User: The target is a Thoeris anti-defense 2-like domain-containing protein from Bacilli: MNIAEAARISKKTQKGITRKSWTPKGPTILPTNTKSGCIVELYRLHDSLTPRWQPSADDLLADDWEPVGYLDKRD

The starting antibody Fv is: VH: QVQLVQSGAEVKKPGASVKVSCKASGYLSTYSQTEWVRQAPRQGLEWMGEIGQRRGSTRLNQKFKDRVTMTRDTSTSTVYMELSSLRSEDTAVYYCARRDIEDDEEYWGQGTLVTVSS VL: DIVMTQTPLSLSVTPGQPASISCRSSQSLPNKFVNIALYWYLHKPGQPPQLLIYEVSNRYSGVPDRFSGSGSGTDFTLKISRVEAEDVGVYYCMQSILPPHTFGGGTKVEIK

The predicted pose of the binder on its target:
């Protein structure tokens, strides 16, 4: 899905978003309306949280966005 | 609004352990992280490690990895740093600092003087 | 470990005059997913460290606009446009993106 669709679902679930091309070792993004902006969980390794994600144009235009755990039947 | 209060000054002998507490007196989000920083006499600031609020995961400075333990008690909003096998070089003021990532606010404890002497 | 080298080690400044402090990292600080996690602190005796500048150039809440930060790559600078008596203390740069987090050696600022 695109970033806007993923972000809308993430806002309802509070679980964040990622790109399929970033899995399994890429970051998870938590969108916020705070001055920290989008919070990054680097490495998916337990509380490595950093504010102010810097998206590229490719990130904004990507179609491989997904909410964390969205429709994931493995869990 | 948030205040970090650390446990009081301690005097220890070489080889003992010390456990310093750092309690938040207000709400911090689950996305907050607590760092421990120390300053020995006439020296600069030294990072000891950090613990995350959400999972309790730690990242420790390898210099201290075998002697330092960090834990949290979420029910009391308290973080602990324990330093074992104390040496005279461990005499320092120990600070906790907590950053609330969602609000981008940073809070410091008042510092805890630990003195290691025979 | 990333070594943060500060210069000068000390400054003696006439009140109202500018001051400039340099911080150099032993390697380029990564900025792929986030802004460069380079911070400036002021540490006064008997007080905890105070955050002045976060992410190279952003003033922390309540910090006067006479403080500014700049830099990229390995070279970072803190500037005080007009030093005041309350600015006395030891200034530290710190990087917090590559563990272990590391501080510079400090720069003592005094009024002459």
């Amino acid at each position: 899905m695109n970033i806007a669709e993923a972000a809308r679902i993430s806002k309802k679930t509070q679980k964040g978003i990622t790109r399929k091309s970033w899995t399994p070792k890429g970051p998870t993004i938590l969108p916020t309306n705070t001055k920290s902006g989008c919070i990054v969980e680097l490495y998916r390794l337990h509380d490595s949280l950093t504010p102010r994600w810097q998206p590229s144009a490719d990130d904004l235009l990507a179609d491989d966005w997904e909410p964390v755990g969205y429709l994931d039947k493995r869990d | 609004q948030v205040q970090l209060v650390q446990s009081g000054a301690e005097v220890k002998k070489p080889g003992a352990s010390v456990k310093v507490s750092c309690k938040a007196s207000g709400y911090l989000s689950t996305y907050s992280q607590t760092e421990w920083v120390r300053q020995a006499p006439r020296q600069g600031l030294e990072w000891m490690g950090e613990i995350g609020q959400r999972r309790g995961s730690t990242r420790l400075n390898q210099k201290f990895k075998d002697r330092v333990t960090m834990t949290r008690d979420t029910s009391t909003s308290t973080v602990y740093m324990e330093l074992s096998s104390l040496r005279s070089e461990d005499t320092a003021v120990y600070y906790c600092a907590r950053r609330d990532i969602e609000d981008d606010e940073e809070y410091w404890g008042q510092g805890t003087l630990v003195t290691v002497s025979s | 470990d990333i070594v943060m080298t500060q210069t000068p080690l000390s400054l003696s400044v006439t009140p109202g005059q500018p001051a400039s402090i340099s911080c150099r990292s032993s390697q380029s600080l990564p900025n792929k997913f986030v802004n460069i996690a380079l911070y400036w602190y002021l540490h006064k005796p008997g007080q905890p460290p105070q955050l002045l500048i976060y992410e190279v150039s952003n003033r922390y809440s309540g910090v006067p606009d006479r403080f500014s930060g700049s830099g990229s790559g390995t070279d970072f600078t803190l500037k005080i446009s007009r030093v005041e008596a309350e600015d006395v203390g030891v200034y530290y740069c710190m990087q917090s993106i590559l563990p272990p987090h590391t501080f510079g050696g400090g720069t003592k600022v005094e009024i002459k």

Where do they meet?

Advisor: Numbering runs sequentially along each chain; antibody residues carry VH or VL, and unprefixed residues are the target's. VH Y31 and VH I101 cover a hydrophobic patch of L30, I39, L49 and P51. VH R54 and VH R55 pair with E41, while VH D104 and VL E55 pair with R52. VL F33 rests against W22, P27 and L42. All structures and effects on binding here are computed, not measured.

User: Rate VH R59->W + VH E102->D as positive, negative, or null for affinity.

Advisor: Strongly positive, by prediction, and this candidate becomes the baseline. In CDR-H2, VH W59 trades a hydrogen bond to S48 for packing against Y43 and H46, rings that plausibly suit an indole. In CDR-H3, VH D102 lies against T34, its backbone hydrogen bond moving from T34 to S36. Either replacement could be responsible.

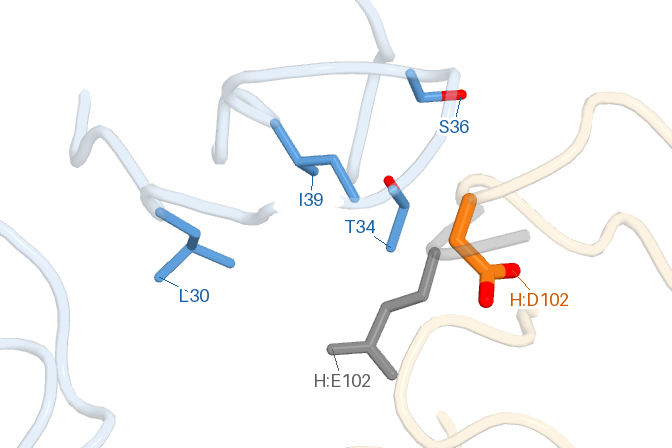
VH E102->D near T34 and S36, with the old side chain gray, the new one orange and target residues blue. In every panel, a dashed line is a polar contact in that particular model; the text follows the consensus of the predictions, so the two can differ.

User: Say whether VH Q33->T raises binding.

Advisor: It doesn't; predicted binding falls sharply. The CDR-H1 glutamine hydrogen-bonds to the D47 backbone and leans on L49. Threonine only grazes D47, perhaps because it is too short.

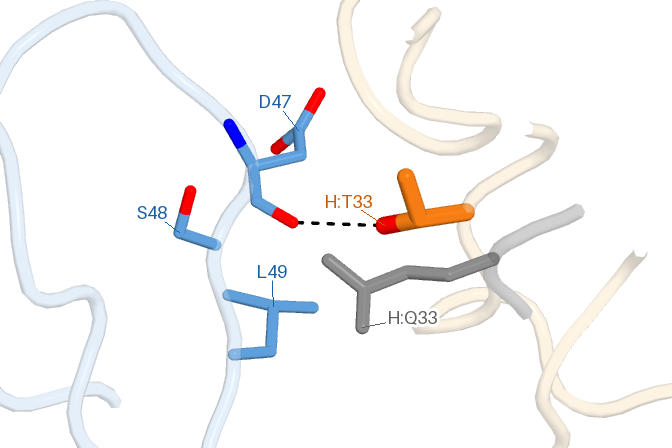
VH Q33->T beside D47, S48 and L49.

User: Is VH T58->L + VH D104->Y + VL V34->L expected to keep, gain or lose binding?

Advisor: It is expected to lose a great deal. In the baseline, the VH T58 backbone bonds to H46, VH D104 pairs with R52, and VL V34 sits against V40 and T50. The candidate cannot be placed reliably on the target, so no new contacts explain the loss.

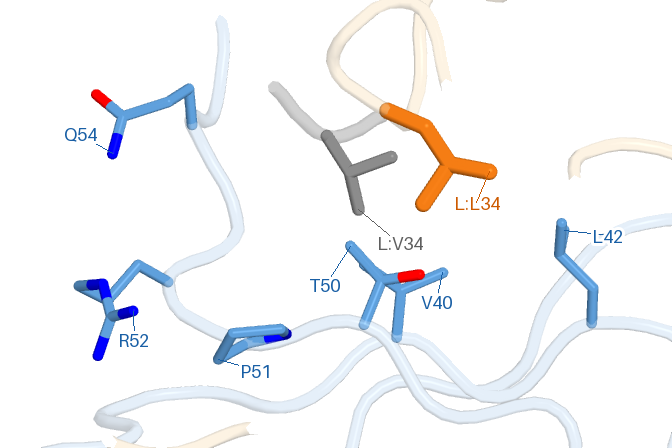
VL V34->L near V40, L42 and T50.

User: Is binding diminished with VH D104->W + VL N35->D + VL I97->M?

Advisor: Yes, greatly, in the prediction. Beforehand, VL N35 brushes R52 and Q54, and VL I97 contacts L42 and Y43; afterwards, the binding geometry is uncertain. Removing the VH D104 charge opposite R52 is again a suspect, though not isolated.

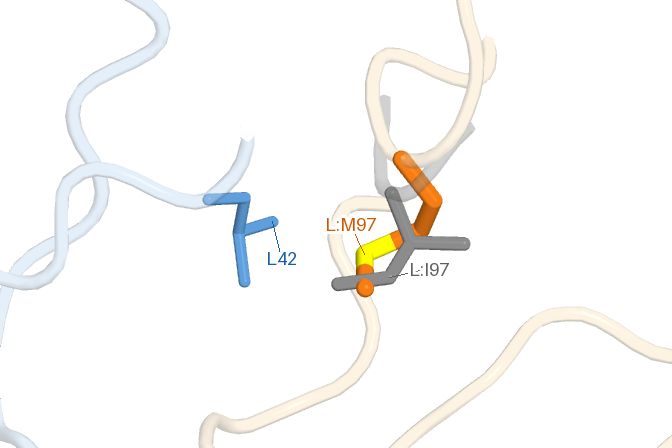
VL I97->M next to L42.

User: Does VH R55->D + VL F33->H leave binding intact?

Advisor: No, it severely impairs modelled binding. VL H33 keeps the ring's contacts with W22 and P27, but VH D55 loses the salt bridges to E41 and D47, and the antibody shifts. Those two acids probably repel the aspartate.

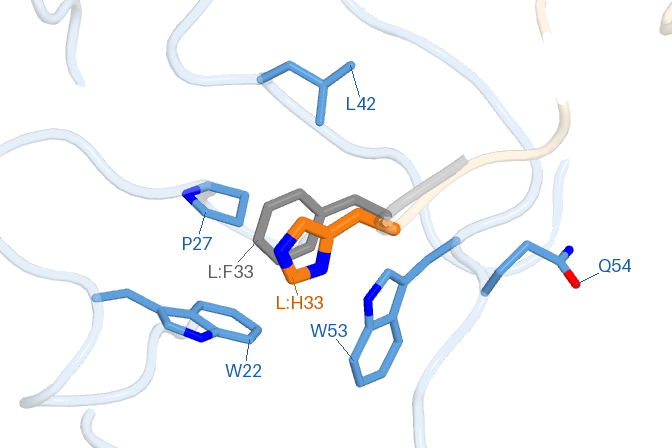
VL F33->H near W22, P27 and Q54.

User: Rate VL P99->F as positive, negative, or null.

Advisor: Negative, the prediction says. The CDR-L3 proline rests on Y43. Phenylalanine reaches S48 as well, but VH contacts with L30, T32 and T50 disappear, suggesting that its bulk disturbs the fit elsewhere.

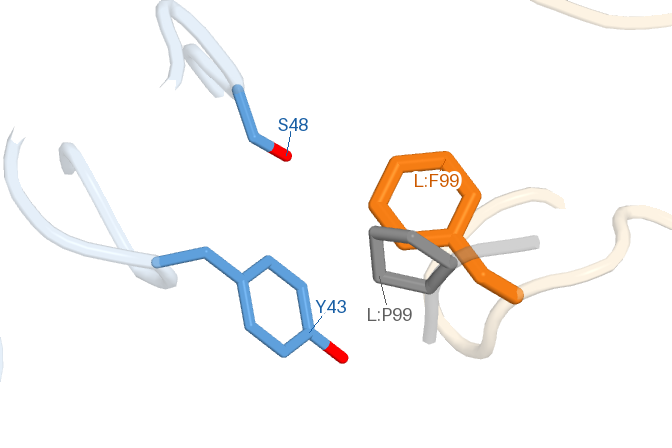
VL P99->F beside Y43 and S48.

User: Say whether VH R55->Y + VH S57->N raises binding.

Advisor: It doesn't; computed binding is much lower. VH Y55 hydrogen-bonds to E41 but cannot form arginine's salt bridges, and VH N57 bonds to the L45 backbone. The backbone bonds from VH positions 55 through 57 to D47 vanish, which may loosen this loop.

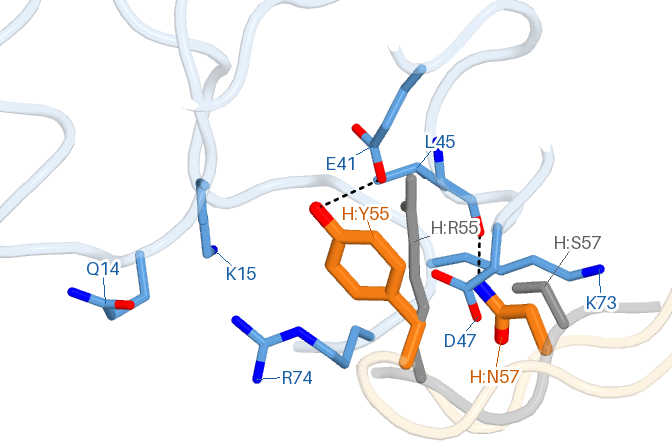
VH R55->Y + VH S57->N near E41, L45 and D47.

User: Should VH I101->L + VH D104->S + VL F33->Y keep, gain or lose binding?

Advisor: It is predicted to lose binding. VH L101 stays on the hydrophobic patch but lets go of T50, while VL Y33 adds L42. VH S104 exchanges the R52 salt bridge for hydrogen bonds to S36 and R52, possibly a poor substitute for charge pairing.

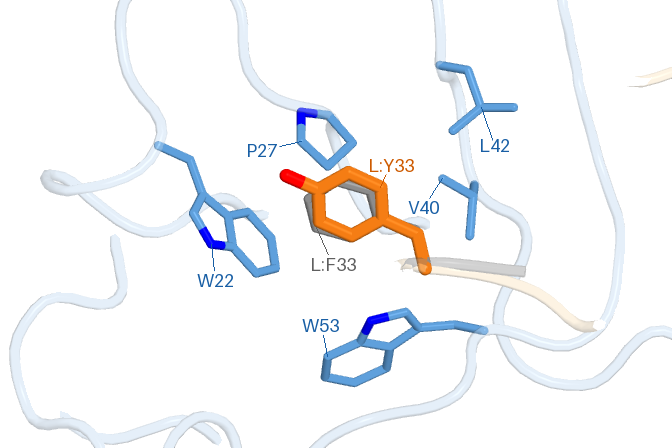
VL F33->Y among W22, P27 and L42.

User: Is binding diminished with VH Q33->K?

Advisor: No, predicted binding is about the same, and the baseline stays. Lysine gives up glutamine's bond to D47 and only skims D47, S48 and L49. That bond therefore seems dispensable. Length may be why lysine fares better than threonine, but the contacts don't settle it.

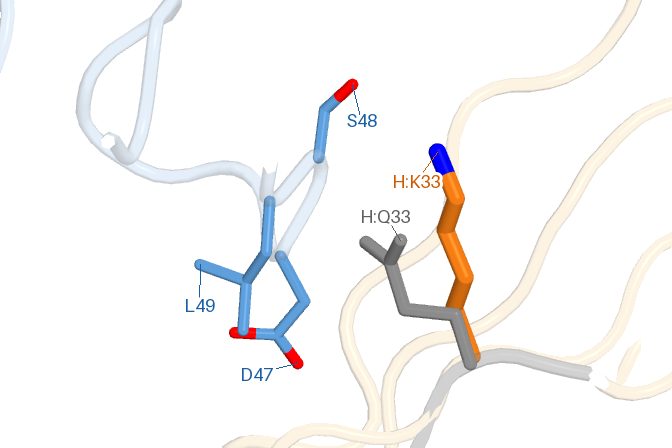
VH Q33->K alongside D47, S48 and L49.

User: Does VH D102->S leave binding intact?

Advisor: Yes, and it improves computed binding, so it joins the baseline. Serine retains the contacts with T34 and S36 and adds a backbone-to-backbone hydrogen bond with S36. A small, neutral side chain may let the two loops settle together.

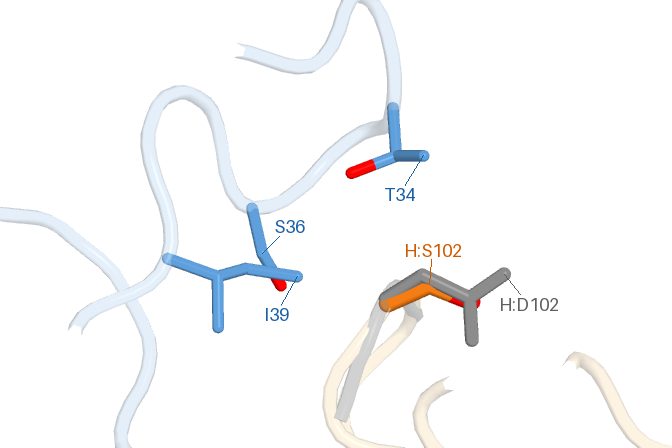
VH D102->S near T34, S36 and I39.

User: Rate VH R55->H + VH T58->Q + VL F33->W for affinity.

Advisor: Null, as modelled, so none is carried forward. VH H55 holds E41 by a hydrogen bond instead of a salt bridge and keeps its backbone bond to D47. The VH Q58 backbone bonds to H46, while VL W33 gains L42 but loses the backbone bond with Q54. Gains and losses may cancel.

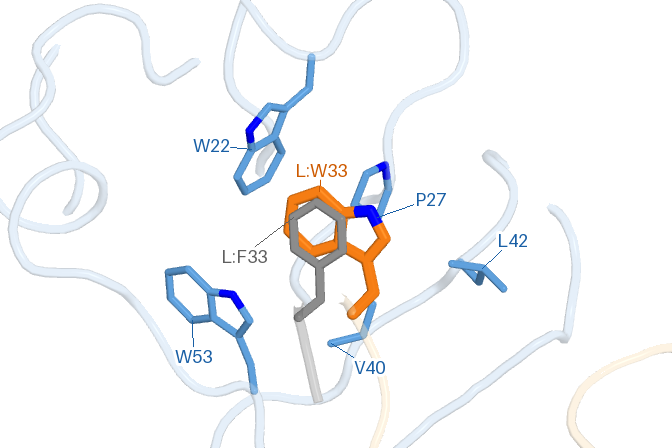
VL F33->W beside W22, P27 and L42.

User: Say whether VH Q33->T + VH R55->N raises binding.

Advisor: It doesn't; it lowers predicted binding. VH T33 loses the D47 bond and L49 packing, and VH N55 still touches D47 but no longer pairs with E41. VH R54 picks up a salt bridge to D47, apparently without making up the difference.

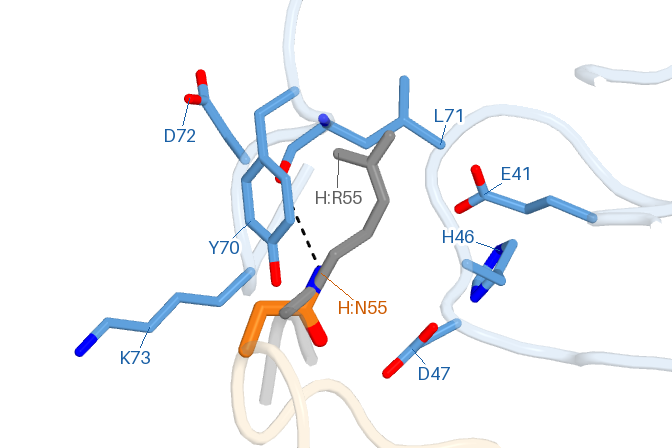
VH R55->N near E41, H46 and D47.

User: Is VH I101->L + VL P30->E + VL F33->Y expected to keep, gain or lose binding?

Advisor: It is expected to gain, and becomes the baseline. VH L101 keeps isoleucine's contacts and adds packing against S36, VL Y33 adds L42, and VL position 30 makes no lasting contact either way. The same leucine and tyrosine fare worse alongside VH D104->S, which casts suspicion on that replacement, although VL position 30 and VH position 102 also differ between those candidates.

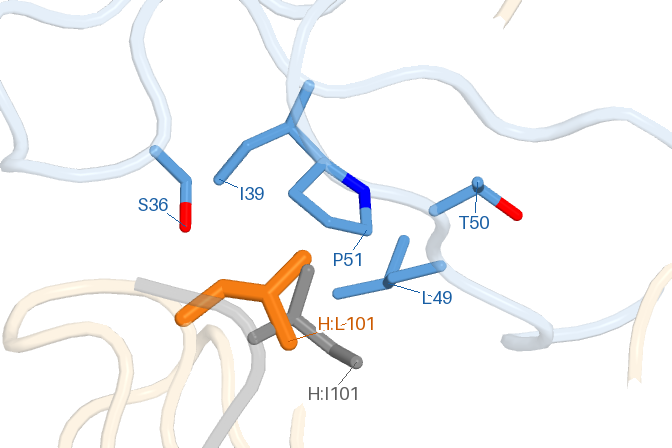
VH I101->L among S36, I39, L49 and P51.

User: Is binding diminished with VL E55->Y?

Advisor: Yes, heavily, by prediction. The CDR-L2 glutamate lies against R52 and forms a salt bridge with it. Tyrosine meets T50 and P51 instead, and VH L101 loses its packing with S36 and I39. The new contacts seem unable to replace the charge pair.

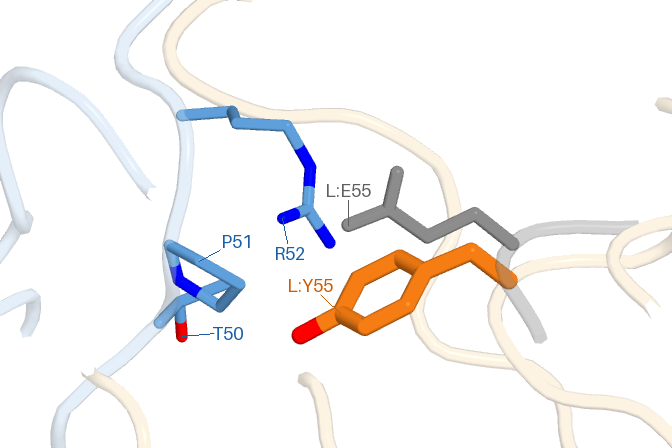
VL E55->Y near T50, P51 and R52.

User: Does VH R55->N + VH L101->Y leave binding intact?

Advisor: No, it impairs computed binding. VH N55 forfeits the salt bridges to E41 and D47. VH Y101 gains a hydrogen bond to the L49 backbone but stops packing against S36 and T50. Their shares of the loss cannot be separated.

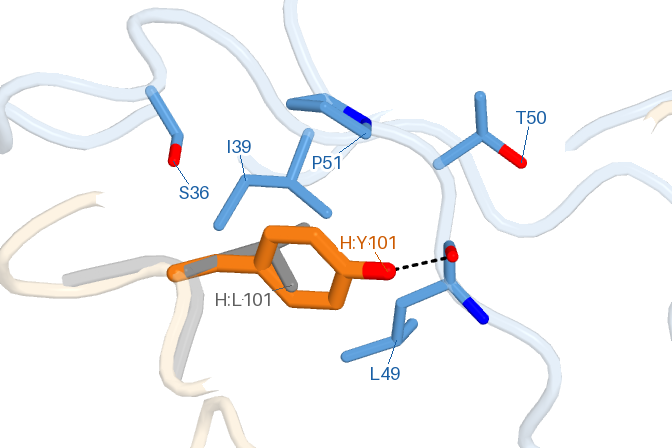
VH L101->Y beside I39, L49 and P51.

User: Rate VL P99->S as positive, negative, or null.

Advisor: Strongly negative, in the prediction. Serine loses proline's contact with Y43, and the VL I97 backbone bond to Y43 goes too. Proline's compact, rigid ring probably both fits here and shapes the loop.

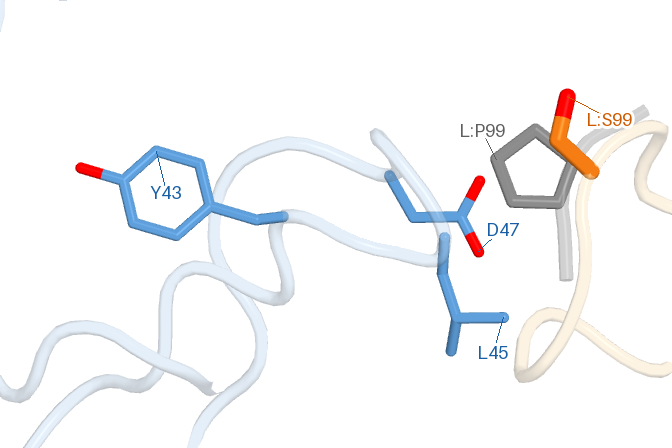
VL P99->S near Y43, L45 and D47.

User: Say whether VH D104->Y raises binding.

Advisor: It doesn't; modelled binding drops steeply. Tyrosine lies against K35 and P51, but the salt bridge to R52 is gone. Made alone, this replacement supports the inference that losing the aspartate also hurts the combined candidates.

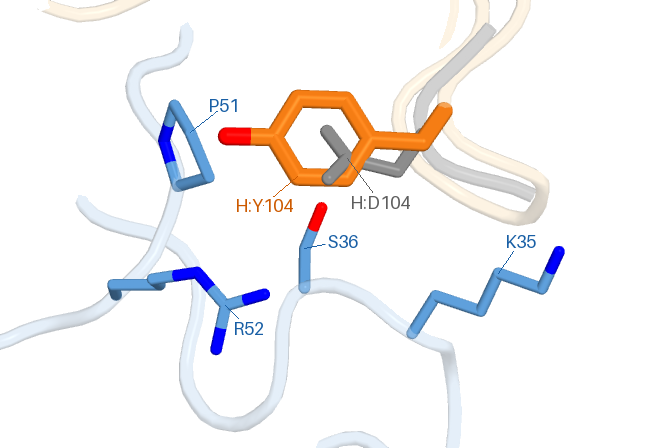
VH D104->Y among K35, P51 and R52.

User: Should VH W59->R keep, gain or lose binding?

Advisor: It is predicted to lose binding. Restoring the starting arginine preserves contact with H46 but gives up Y43. This isolates a benefit from tryptophan, probably because its broad ring spans both residues.

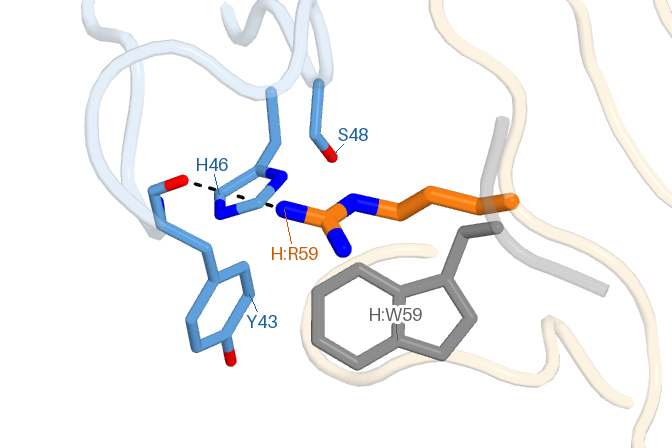
VH W59->R beside Y43, H46 and S48.

User: Which candidate is best overall?

Advisor: The current baseline, with a confidently modelled interface and far better predicted binding than the start. It carries VH R59->W + VH I101->L + VH E102->S + VL P30->E + VL F33->Y: VH: QVQLVQSGAEVKKPGASVKVSCKASGYLSTYSQTEWVRQAPRQGLEWMGEIGQRRGSTWLNQKFKDRVTMTRDTSTSTVYMELSSLRSEDTAVYYCARRDLSDDEEYWGQGTLVTVSS VL: DIVMTQTPLSLSVTPGQPASISCRSSQSLENKYVNIALYWYLHKPGQPPQLLIYEVSNRYSGVPDRFSGSGSGTDFTLKISRVEAEDVGVYYCMQSILPPHTFGGGTKVEIK

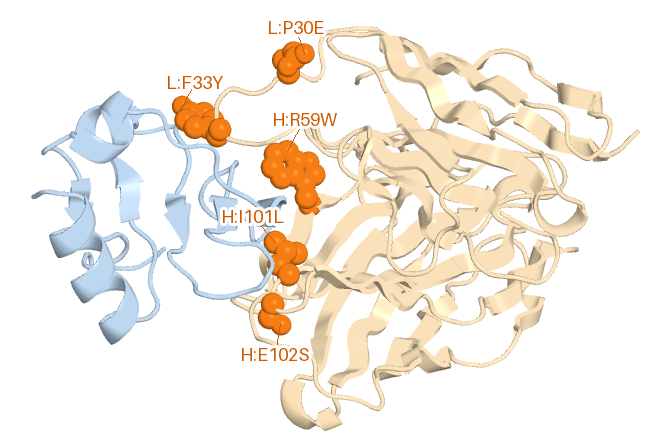
The whole final complex, with the target pale blue, the antibody pale orange and side chains that differ from the start as orange spheres.

User: What does this target want from a binder?

Advisor: The predictions favor matched charges around a packed core. R52 is best met by acids at VH 104 and VL 55. Opposite E41 and D47, they favor arginine at VH 55 and a loop backbone that bonds to D47, though histidine is tolerated in one combination.

For packing, they favor tryptophan at VH 59 and proline at VL 99, both against Y43, and a small serine at VH 102 beside T34. The best candidate also has an aliphatic side chain at VH 101 on I39, L49 and P51, and an aromatic ring at VL 33 on W22, P27 and L42, though neither position is varied alone.

They argue against trading either R52 partner for an aromatic, putting threonine at VH 33, or replacing VL P99 with serine or phenylalanine. Aspartate, asparagine and tyrosine at VH 55 also look unfavorable, on the evidence of combined replacements only.